The target was single-stranded DNA-binding protein from Saccharomycetales.

Target sequence: MFKQSIRSFSTTIKPQLAKMSLIGTIGSDLIKQTTSNGKDYLRYSIAVNSKNKGEQLTSWFNIACFNELQINFMTEYLGKGSKIFVEADVSNTNYEKSDGSKSTNLMLFQTNFEVLKYPKNESTEEAT

Starting minibinder: GLLEEAYEIYRRYKEYGKRNGFSQEFFDIADFLLDAIENGDEDEIRFLIAAIQHMFYKIKAAQ

Predicted structure:
């Protein structure tokens, strides 16, 4: 007896989905990349702290944003030390740094964010 | 090397996107990749290859 049901299978049209939501602290300067066409994109890192058996653990995530309004807001008002909520599409990527070392990060393609805590202006910044 | 490979990736994705009517967001990412290639910025090239591949599969999955 033979089953032929897989020949008529057409349910592969559903999209695959990987999404992540994070609450964390921006860990890098927010310096947008501007192309010759006047378009911008932003790459930054975010630190997510957690407890594991009473120990503080930090997970680092690499995030990319291509949304012009979000980029302009973030680069103007936020920076290293800002606390945000981020929604992103997920890609797991491997890349080589310029020195030949490898880095393995989840790459997050930002779709939305909300500010939870603005960075404080450091009055001691002048001394540095 | 990386620059020649990245340029071929750029060309293939851009031509595919044109033939298949991809969104402007896809072509913006392709333009970012071309700029990175022209600047010789290897870290950005690798990042933008991943970004254009992600957008390509996102669009394909939505069809």
């Amino acid at each position: 007896m033979f089953k032929q049901s897989i020949r008529s299978f057409s349910t592969t049209i559903k999209p695959q989905l990987a999404k992540m939501s994070l609450i964390g602290t921006i860990g890098s300067d927010l310096i947008k990349q501007t192309t010759s066409n006047g378009k911008d994109y932003l790459r930054y890192s975010i630190a997510v702290n957690s407890k594991n058996k009473g120990e503080q653990l930090t997970s680092w995530f690499n995030i990319a944003c291509f949304n012009e309004l979000q980029i302009n807001f973030m680069t103007e008002y936020l920076g290293k030390g800002s606390k945000i909520f981020v929604e992103a599409d997920v890609s797991n990527t491997n890349y080589e740094k310029s020195d030949g070392s490898k880095s393995t990060n989840l790459m997050l393609f930002q779709t939305n964010f909300e500010v939870l805590k603005y960075p404080k202006n450091e009055s001691t910044e002048e001394a540095t | 090397g990386l620059l020649e490979e990245a340029y071929e990736i750029y060309r293939r994705y851009k031509e595919y996107g044109k033939r298949n009517g991809f969104s402007q967001e896809f072509f913006d990412i392709a333009d970012f990749l071309l700029d990175a290639i022209e600047n010789g910025d290897e870290d950005e090239i690798r990042f933008l290859i991943a970004a254009i591949q992600h957008m390509f599969y996102k669009i394909k999955a939505a069809q």

All structures and binding effects described here were inferred by computation, not observed in experiments.

## Variant 1: Gln53Arg

Gln53Arg was predicted to be tolerated, ranking about level with the starting design, which remained the parent sequence. Neither side chain made steady contact with the target from this spot on the binder's third helix, so the added charge apparently had no partner.

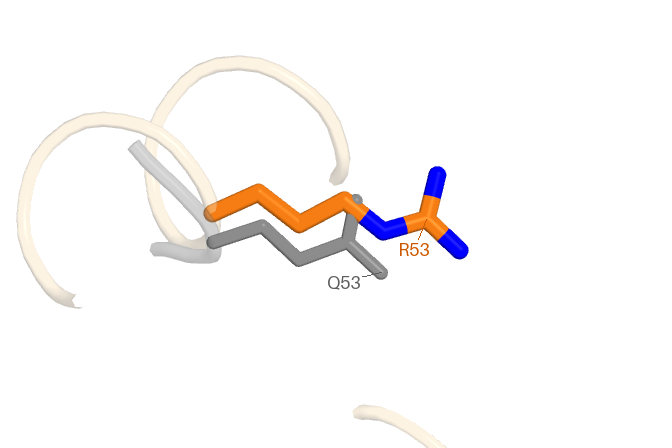
Gln53Arg, with the old side chain gray and the new one orange; target residues, blue in the close-ups, are too distant to appear here. Each close-up shows one of several predicted models, with close polar atoms joined by dashes; the text counts only contacts that most of the models share.

## Variant 2: Asp28Ser, Glu44Met, Arg46Ala

Together, Asp28Ser, Glu44Met and Arg46Ala were predicted to impair binding. In the parent sequence, Asp28 on the second helix formed a salt bridge with target Lys39. On the third, Glu44 paired with target Arg43 and hydrogen-bonded to Tyr41, while Arg46 only grazed target Tyr95. The variant could not be placed reliably. Removing the acids was a plausible cause, though no edit was isolated.

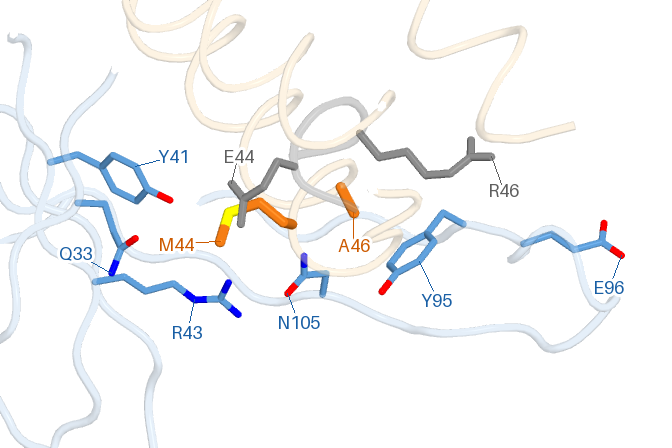
Glu44Met and Arg46Ala, with target Tyr41, Arg43 and Tyr95.

## Variant 3: Phe32Tyr, Glu44Arg, Ala61Phe

The combination of Phe32Tyr, Glu44Arg and Ala61Phe ranked worse. Phe32 had nestled among target Thr35, Lys39, Asp40, Tyr41 and Phe66, and Ala61 had touched target Pro15. No dependable complex emerged. Arginine at 44 would replace attraction to target Arg43 with repulsion, but either enlarged side chain could also have contributed.

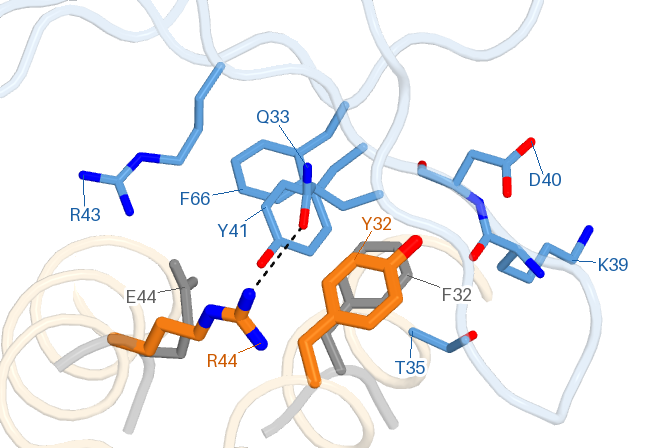
Phe32Tyr and Glu44Arg, with target Thr35, Lys39, Tyr41, Arg43 and Phe66.

## Variant 4: His54Arg

His54Arg gave a predicted loss. The third-helix histidine had rested against target Asp89 and Phe109, and with arginine the binding mode became uncertain. Although arginine can pair with aspartate, the site may have suited a compact ring better than a long, flexible chain.

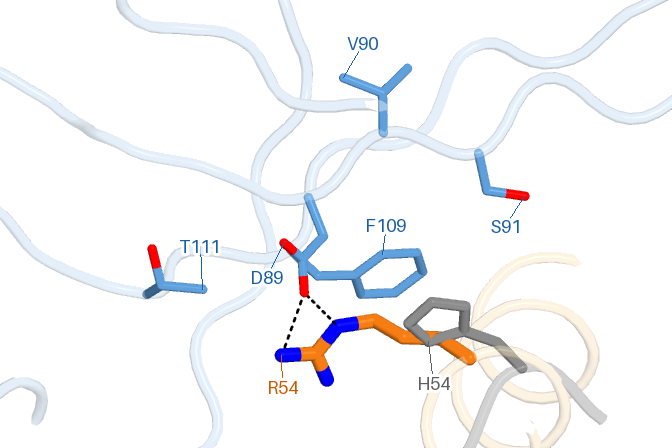
His54Arg, with target Asp89, Phe109 and Thr111.

## Variant 5: Met55Tyr

Met55Tyr was predicted to improve binding greatly. Methionine had made no lasting contact from the third helix, whereas tyrosine lay against target Phe66 and Phe109. Its broad ring probably covered more of this aromatic patch on the target's sheet and adjoining loop. The variant became the parent sequence.

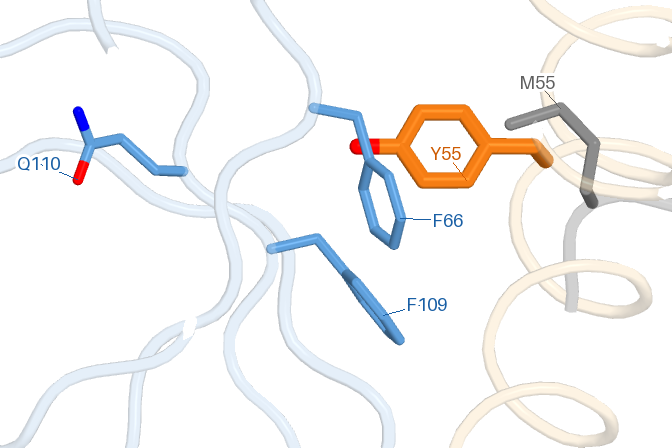
Met55Tyr, with target Phe66, Phe109 and Gln110.

## Variant 6: Asp28Pro

Asp28Pro was predicted to be severely damaging. Asp28 had sat against target Lys39, and the proline variant found no convincing placement. Proline removes the negative charge and lacks the backbone amide hydrogen used in helical hydrogen bonding, so it may also have distorted the second helix.

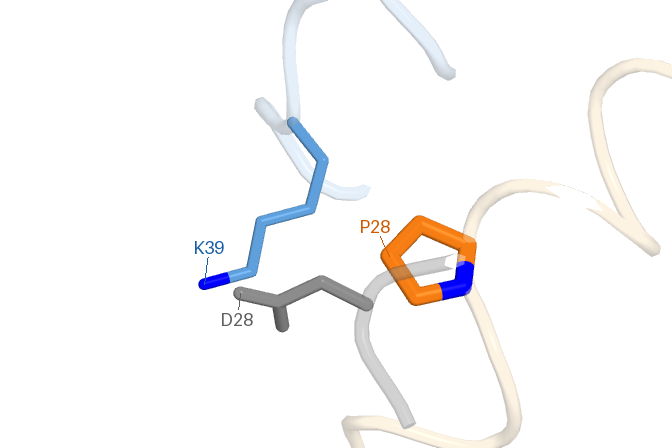
Asp28Pro, with target Lys39.

## Variant 7: Phe32His

Phe32His ranked worse than the parent sequence. Histidine kept the contacts with target Thr35, Asp40 and Tyr41 but lost Lys39 and Phe66, and the binder shifted. A smaller, more polar ring seemed less able to span the space between the lysine's hydrocarbon stem and the target's aromatic residues.

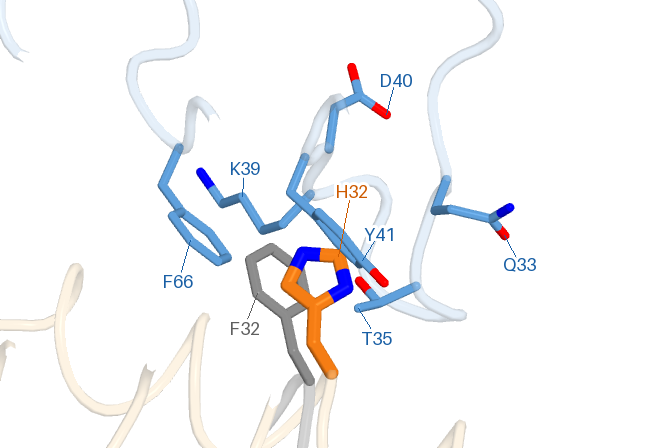
Phe32His, with target Thr35, Lys39, Asp40, Tyr41 and Phe66.

## Variant 8: Ala51Met

For Ala51Met, the predicted loss was large. Ala51 had held the third helix close against target Phe66 and Phe109, and with methionine no reliable complex was modelled. The patch was hydrophobic, but there was probably too little room here for a long side chain.

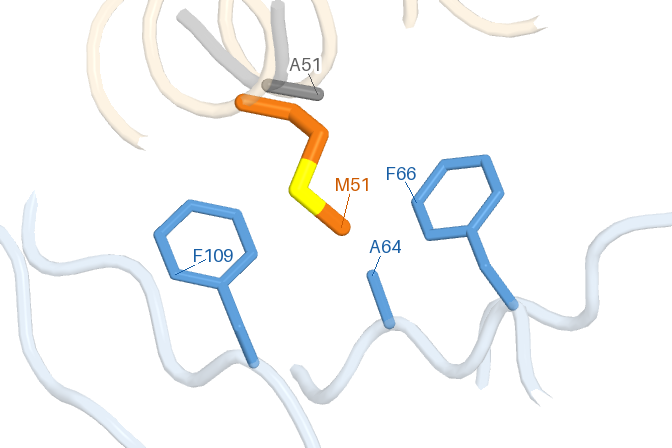
Ala51Met, with target Ala64, Phe66 and Phe109.

## Variant 9: Lys60Leu

Lys60Leu was predicted to be advantageous and was carried forward. Neither residue touched the target consistently from the end of the third helix, so the contacts did not explain the gain. Leucine may have helped by stabilizing the binder's own structure.

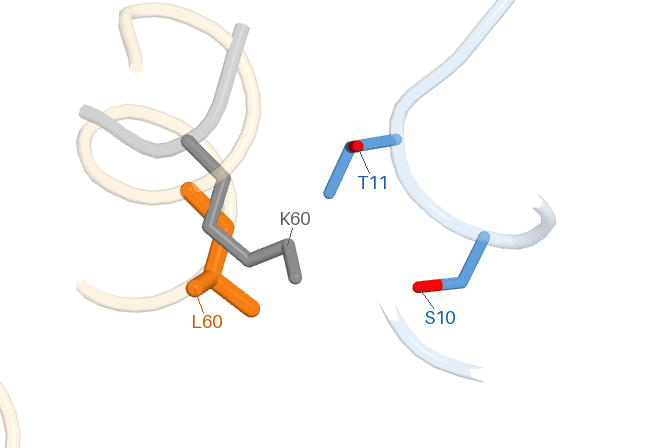
Lys60Leu, with target Ser10 and Thr11.

## Variant 10: Glu44Phe

Glu44Phe was predicted to impair binding severely. Glutamate had leaned on target Tyr41, hydrogen-bonded to it and formed a salt bridge with Arg43. Phenylalanine could supply neither polar interaction, and the binder's position became uncertain. This single edit suggested that the acid was an important anchor.

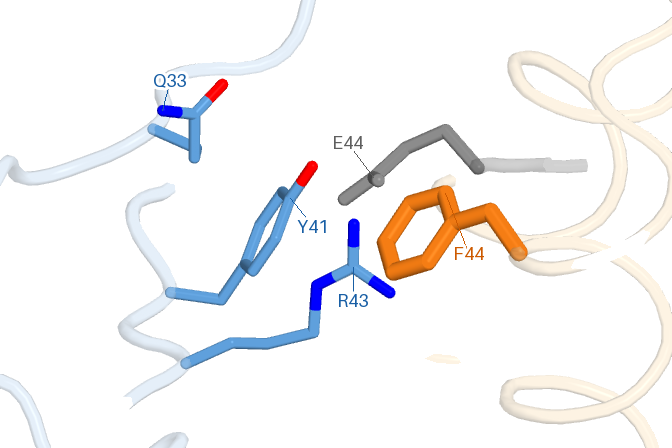
Glu44Phe, with target Gln33, Tyr41 and Arg43.

## Variant 11: Leu60Phe

Leu60Phe brought a predicted loss. Like leucine, phenylalanine made no steady target contact, leaving the result without a direct explanation. Hydrophobicity alone was evidently not enough; leucine's shape or stronger preference for helices may have mattered.

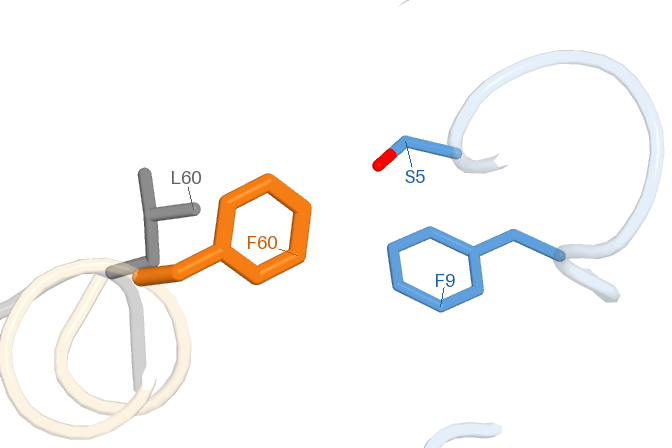
Leu60Phe, with target Ser5 and Phe9.

## Variant 12: Ile29Phe, Glu44Phe, His54Lys

Ile29Phe, Glu44Phe and His54Lys together ranked far worse. In a shifted complex, Phe29 kept isoleucine's contact with target Phe66 and reached Phe109. Phe44 lay against target Tyr41, Arg43 and Phe66 without glutamate's polar bonds. Lys54 lost touch with target Phe109 and with Asp89, to which histidine had hydrogen-bonded.

Elsewhere, binder Arg46 met target Tyr95, but binder Phe32 left Asp40, and binder Phe47 left Tyr41 and Arg43. The new packing apparently could not compensate. Glu44Phe had been damaging alone, so the other edits could not be judged separately.

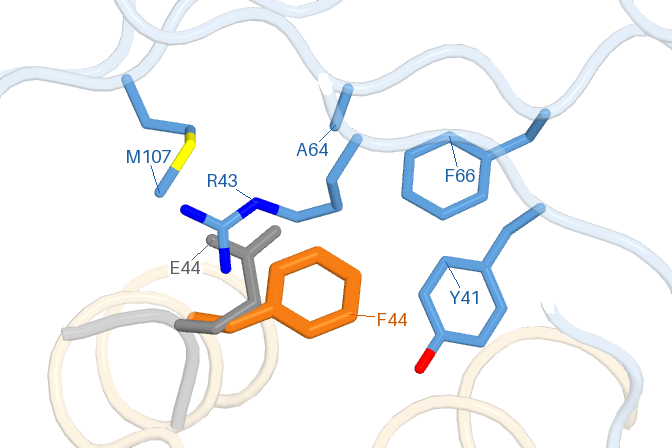
Glu44Phe, with the old binder laid onto the new pose, near target Tyr41, Arg43 and Phe66.

## Variant 13: Asp35Phe

Asp35Phe was predicted to be neutral and was not retained. This second-helix position still touched target Thr35 but lost its hydrogen bond to the backbone of Ser36. The binder shifted, bringing its Arg12, Tyr16 and Phe56 against target Phe9. These changes may have offset each other, or the hydrogen bond may have been worth little.

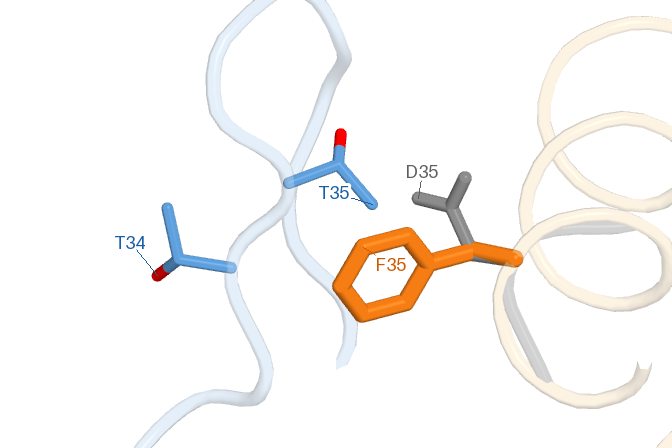
Asp35Phe, with the old binder laid onto the new pose, near target Thr34 and Thr35.

## Variant 14: His54Trp

His54Trp was predicted to be damaging. Tryptophan preserved the hydrogen bond to target Asp89 and the contact with Phe109, and also reached Phe66. However, the binder moved: its Tyr55 lost both target phenylalanines, and its Asp31 lost a hydrogen bond to target Asn37. The larger ring seemed to win its contact at a valuable neighbour's expense.

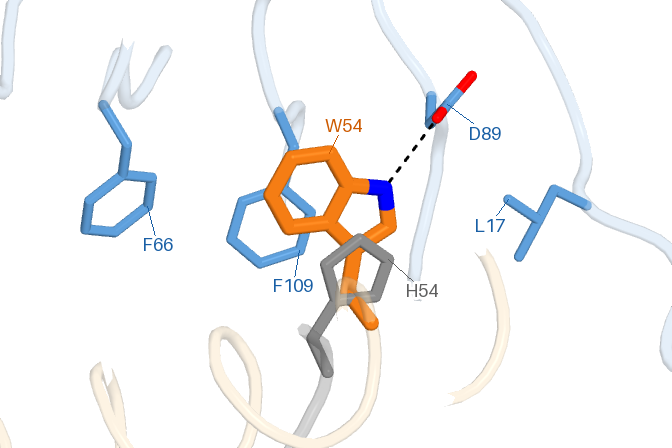
His54Trp, with target Leu17, Phe66, Asp89 and Phe109.

## Variant 15: Leu60Thr

Leu60Thr ranked worse. Neither residue engaged the target steadily, although the distant hydrogen bond between binder Asp31 and target Asn37 disappeared. Threonine's branching near the backbone suits helices poorly, which could explain the result, but the contacts offered no clear cause.

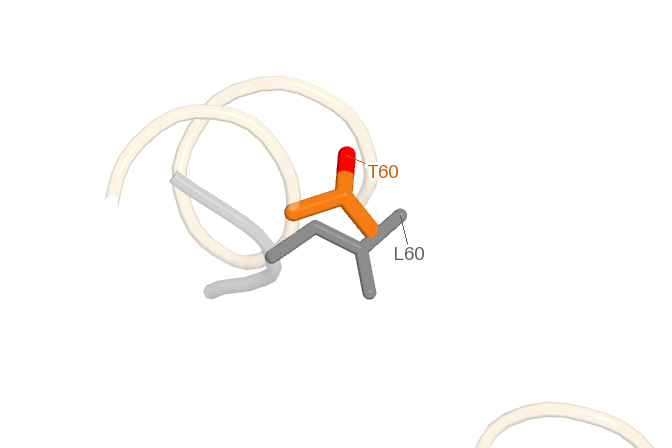
Leu60Thr, with no target residue close enough to be drawn.

## Variant 16: Leu3Tyr, Ile45Val, Tyr55Asn

Combining Leu3Tyr, Ile45Val and Tyr55Asn produced a large predicted loss. Leu3 in the first helix and Ile45 in the third had no regular target partners, whereas Tyr55 had covered target Phe66 and Phe109. The variant had no well-defined binding mode. Replacing that ring with a small polar amide was the likeliest cause, although the other edits might have disturbed the fold.

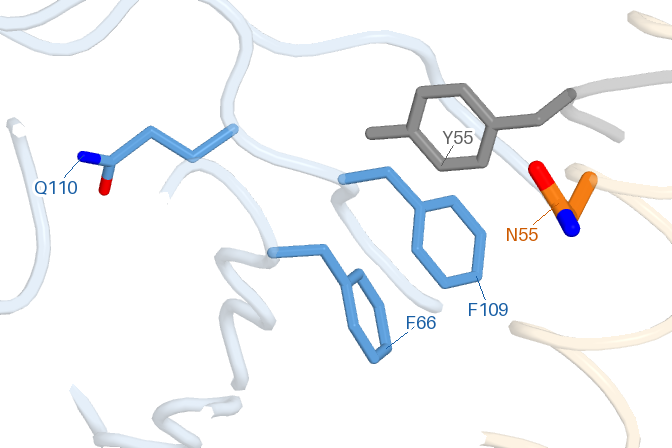
Tyr55Asn, with target Phe66, Phe109 and Gln110.

## Variant 17: Leu2Phe, Glu25Met, Phe27Ile

Leu2Phe, Glu25Met and Phe27Ile were jointly predicted to improve binding, and all were carried forward. None of the old residues had made steady target contact. Now the binder's Phe2, in the first helix, met the target's own Phe2. On the second helix, Met25 reached target Phe66, while Ile27 stayed out of the interface.

As the binder shifted, its Tyr13 and Phe56 met target Phe9, and its Tyr16 met Thr11. Binder Asp31 lost its bond to target Asn37, and Glu44 no longer leaned on Tyr41, though it kept its polar bonds. Broader hydrophobic contact plausibly explained the gain, but no single edit could be credited.

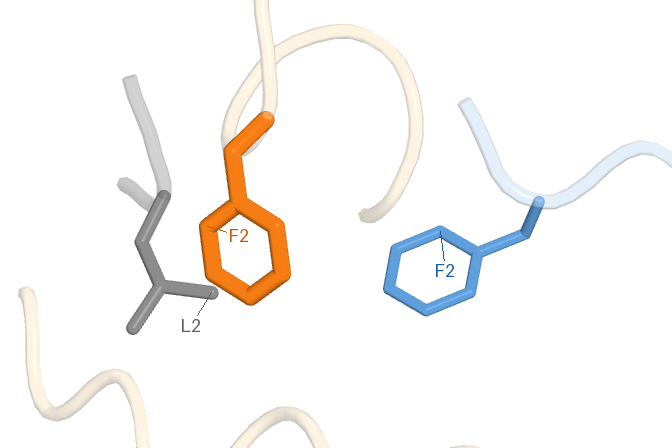
Leu2Phe in the binder, with the target's Phe2.

## Variant 18: Gln53Arg, Tyr55Phe, Leu60Lys

Gln53Arg, Tyr55Phe and Leu60Lys gave a predicted loss as a set. By now Gln53 touched target Ser5 and Leu60 touched target Thr11, and both contacts vanished. Phe55 still covered target Phe66 and Phe109. Binder Glu44 settled back against target Tyr41, but binder Phe2, Tyr13 and Tyr16 lost their respective partners, target Phe2, Phe9 and Thr11. A weakened hold on the target's N-terminal segment seemed a likelier cause than the missing hydroxyl, though the edits were not separated.

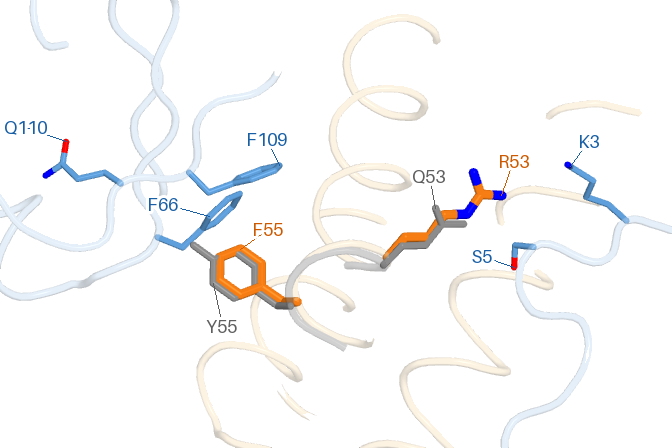
Tyr55Phe and Gln53Arg, with target Lys3, Ser5, Phe66 and Phe109.

## Variant 19: Ile29Leu, Glu44Lys, Phe56Asn

With Ile29Leu, Glu44Lys and Phe56Asn, the design ranked far worse. Ile29 had touched target Phe66, Glu44 had bonded to target Tyr41 and Arg43, and Phe56 had rested on target Phe9. No trustworthy complex was obtained. Charge reversal beside Arg43 and removal of an aromatic contact could each have contributed, and the milder Ile29Leu could not be assessed on its own.

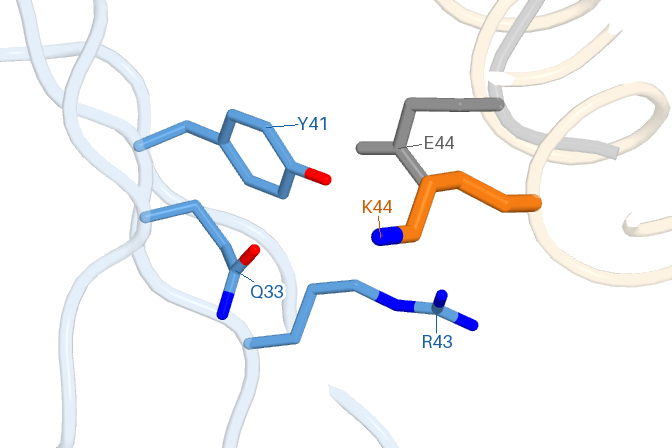
Glu44Lys, with target Gln33, Tyr41 and Arg43.

## What the predictions favored

The best design was variant 17, carrying Leu2Phe, Glu25Met, Phe27Ile, Met55Tyr and Lys60Leu. It ranked far better than the starting design, and its interface was modelled with confidence.

Final sequence: GFLEEAYEIYRRYKEYGKRNGFSQMFIDIADFLLDAIENGDEDEIRFLIAAIQHYFYKILAAQ

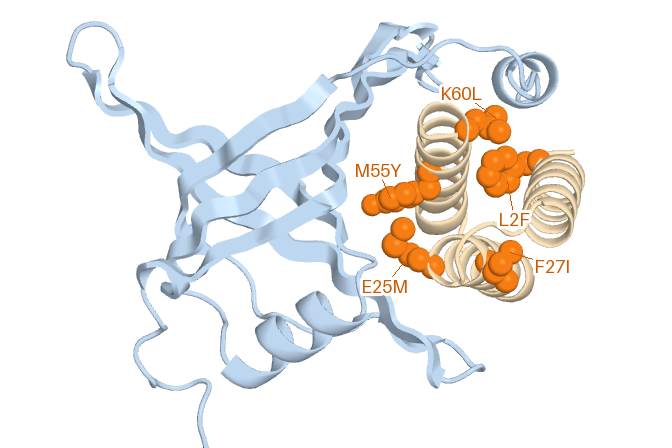
The final complex, with the target pale blue, the binder pale orange and side chains that differ from the start as orange spheres.

The predictions favored hydrophobic cover for target Tyr41, Phe66 and Phe109. Binder Phe32 and Phe47 provided it alongside Met25, Ile29 and Leu48, though Phe47 and Leu48 were never varied. Shape mattered: the models preferred phenylalanine to histidine at 32, a small residue at 51 and an aromatic ring at 55.

Around this patch, they favored matched polar partners: binder Glu44 for target Tyr41 and Arg43, and compact His54 for target Asp89. Binder Asp28 and Lys58 formed salt bridges with target Lys39 and Asp89, respectively, but the evidence for Asp28 was indirect and Lys58 was untested. Asp35 appeared replaceable.

The best model also engaged the target's N-terminal segment through binder residues including Phe2, Tyr13, Tyr16, Phe56 and Leu60. Leucine was the preferred residue tried at 60, even before it made contact. The predictions argued against removing the acid at 44, putting proline at 28, crowding position 51, or placing a long basic chain or an oversized ring at 54.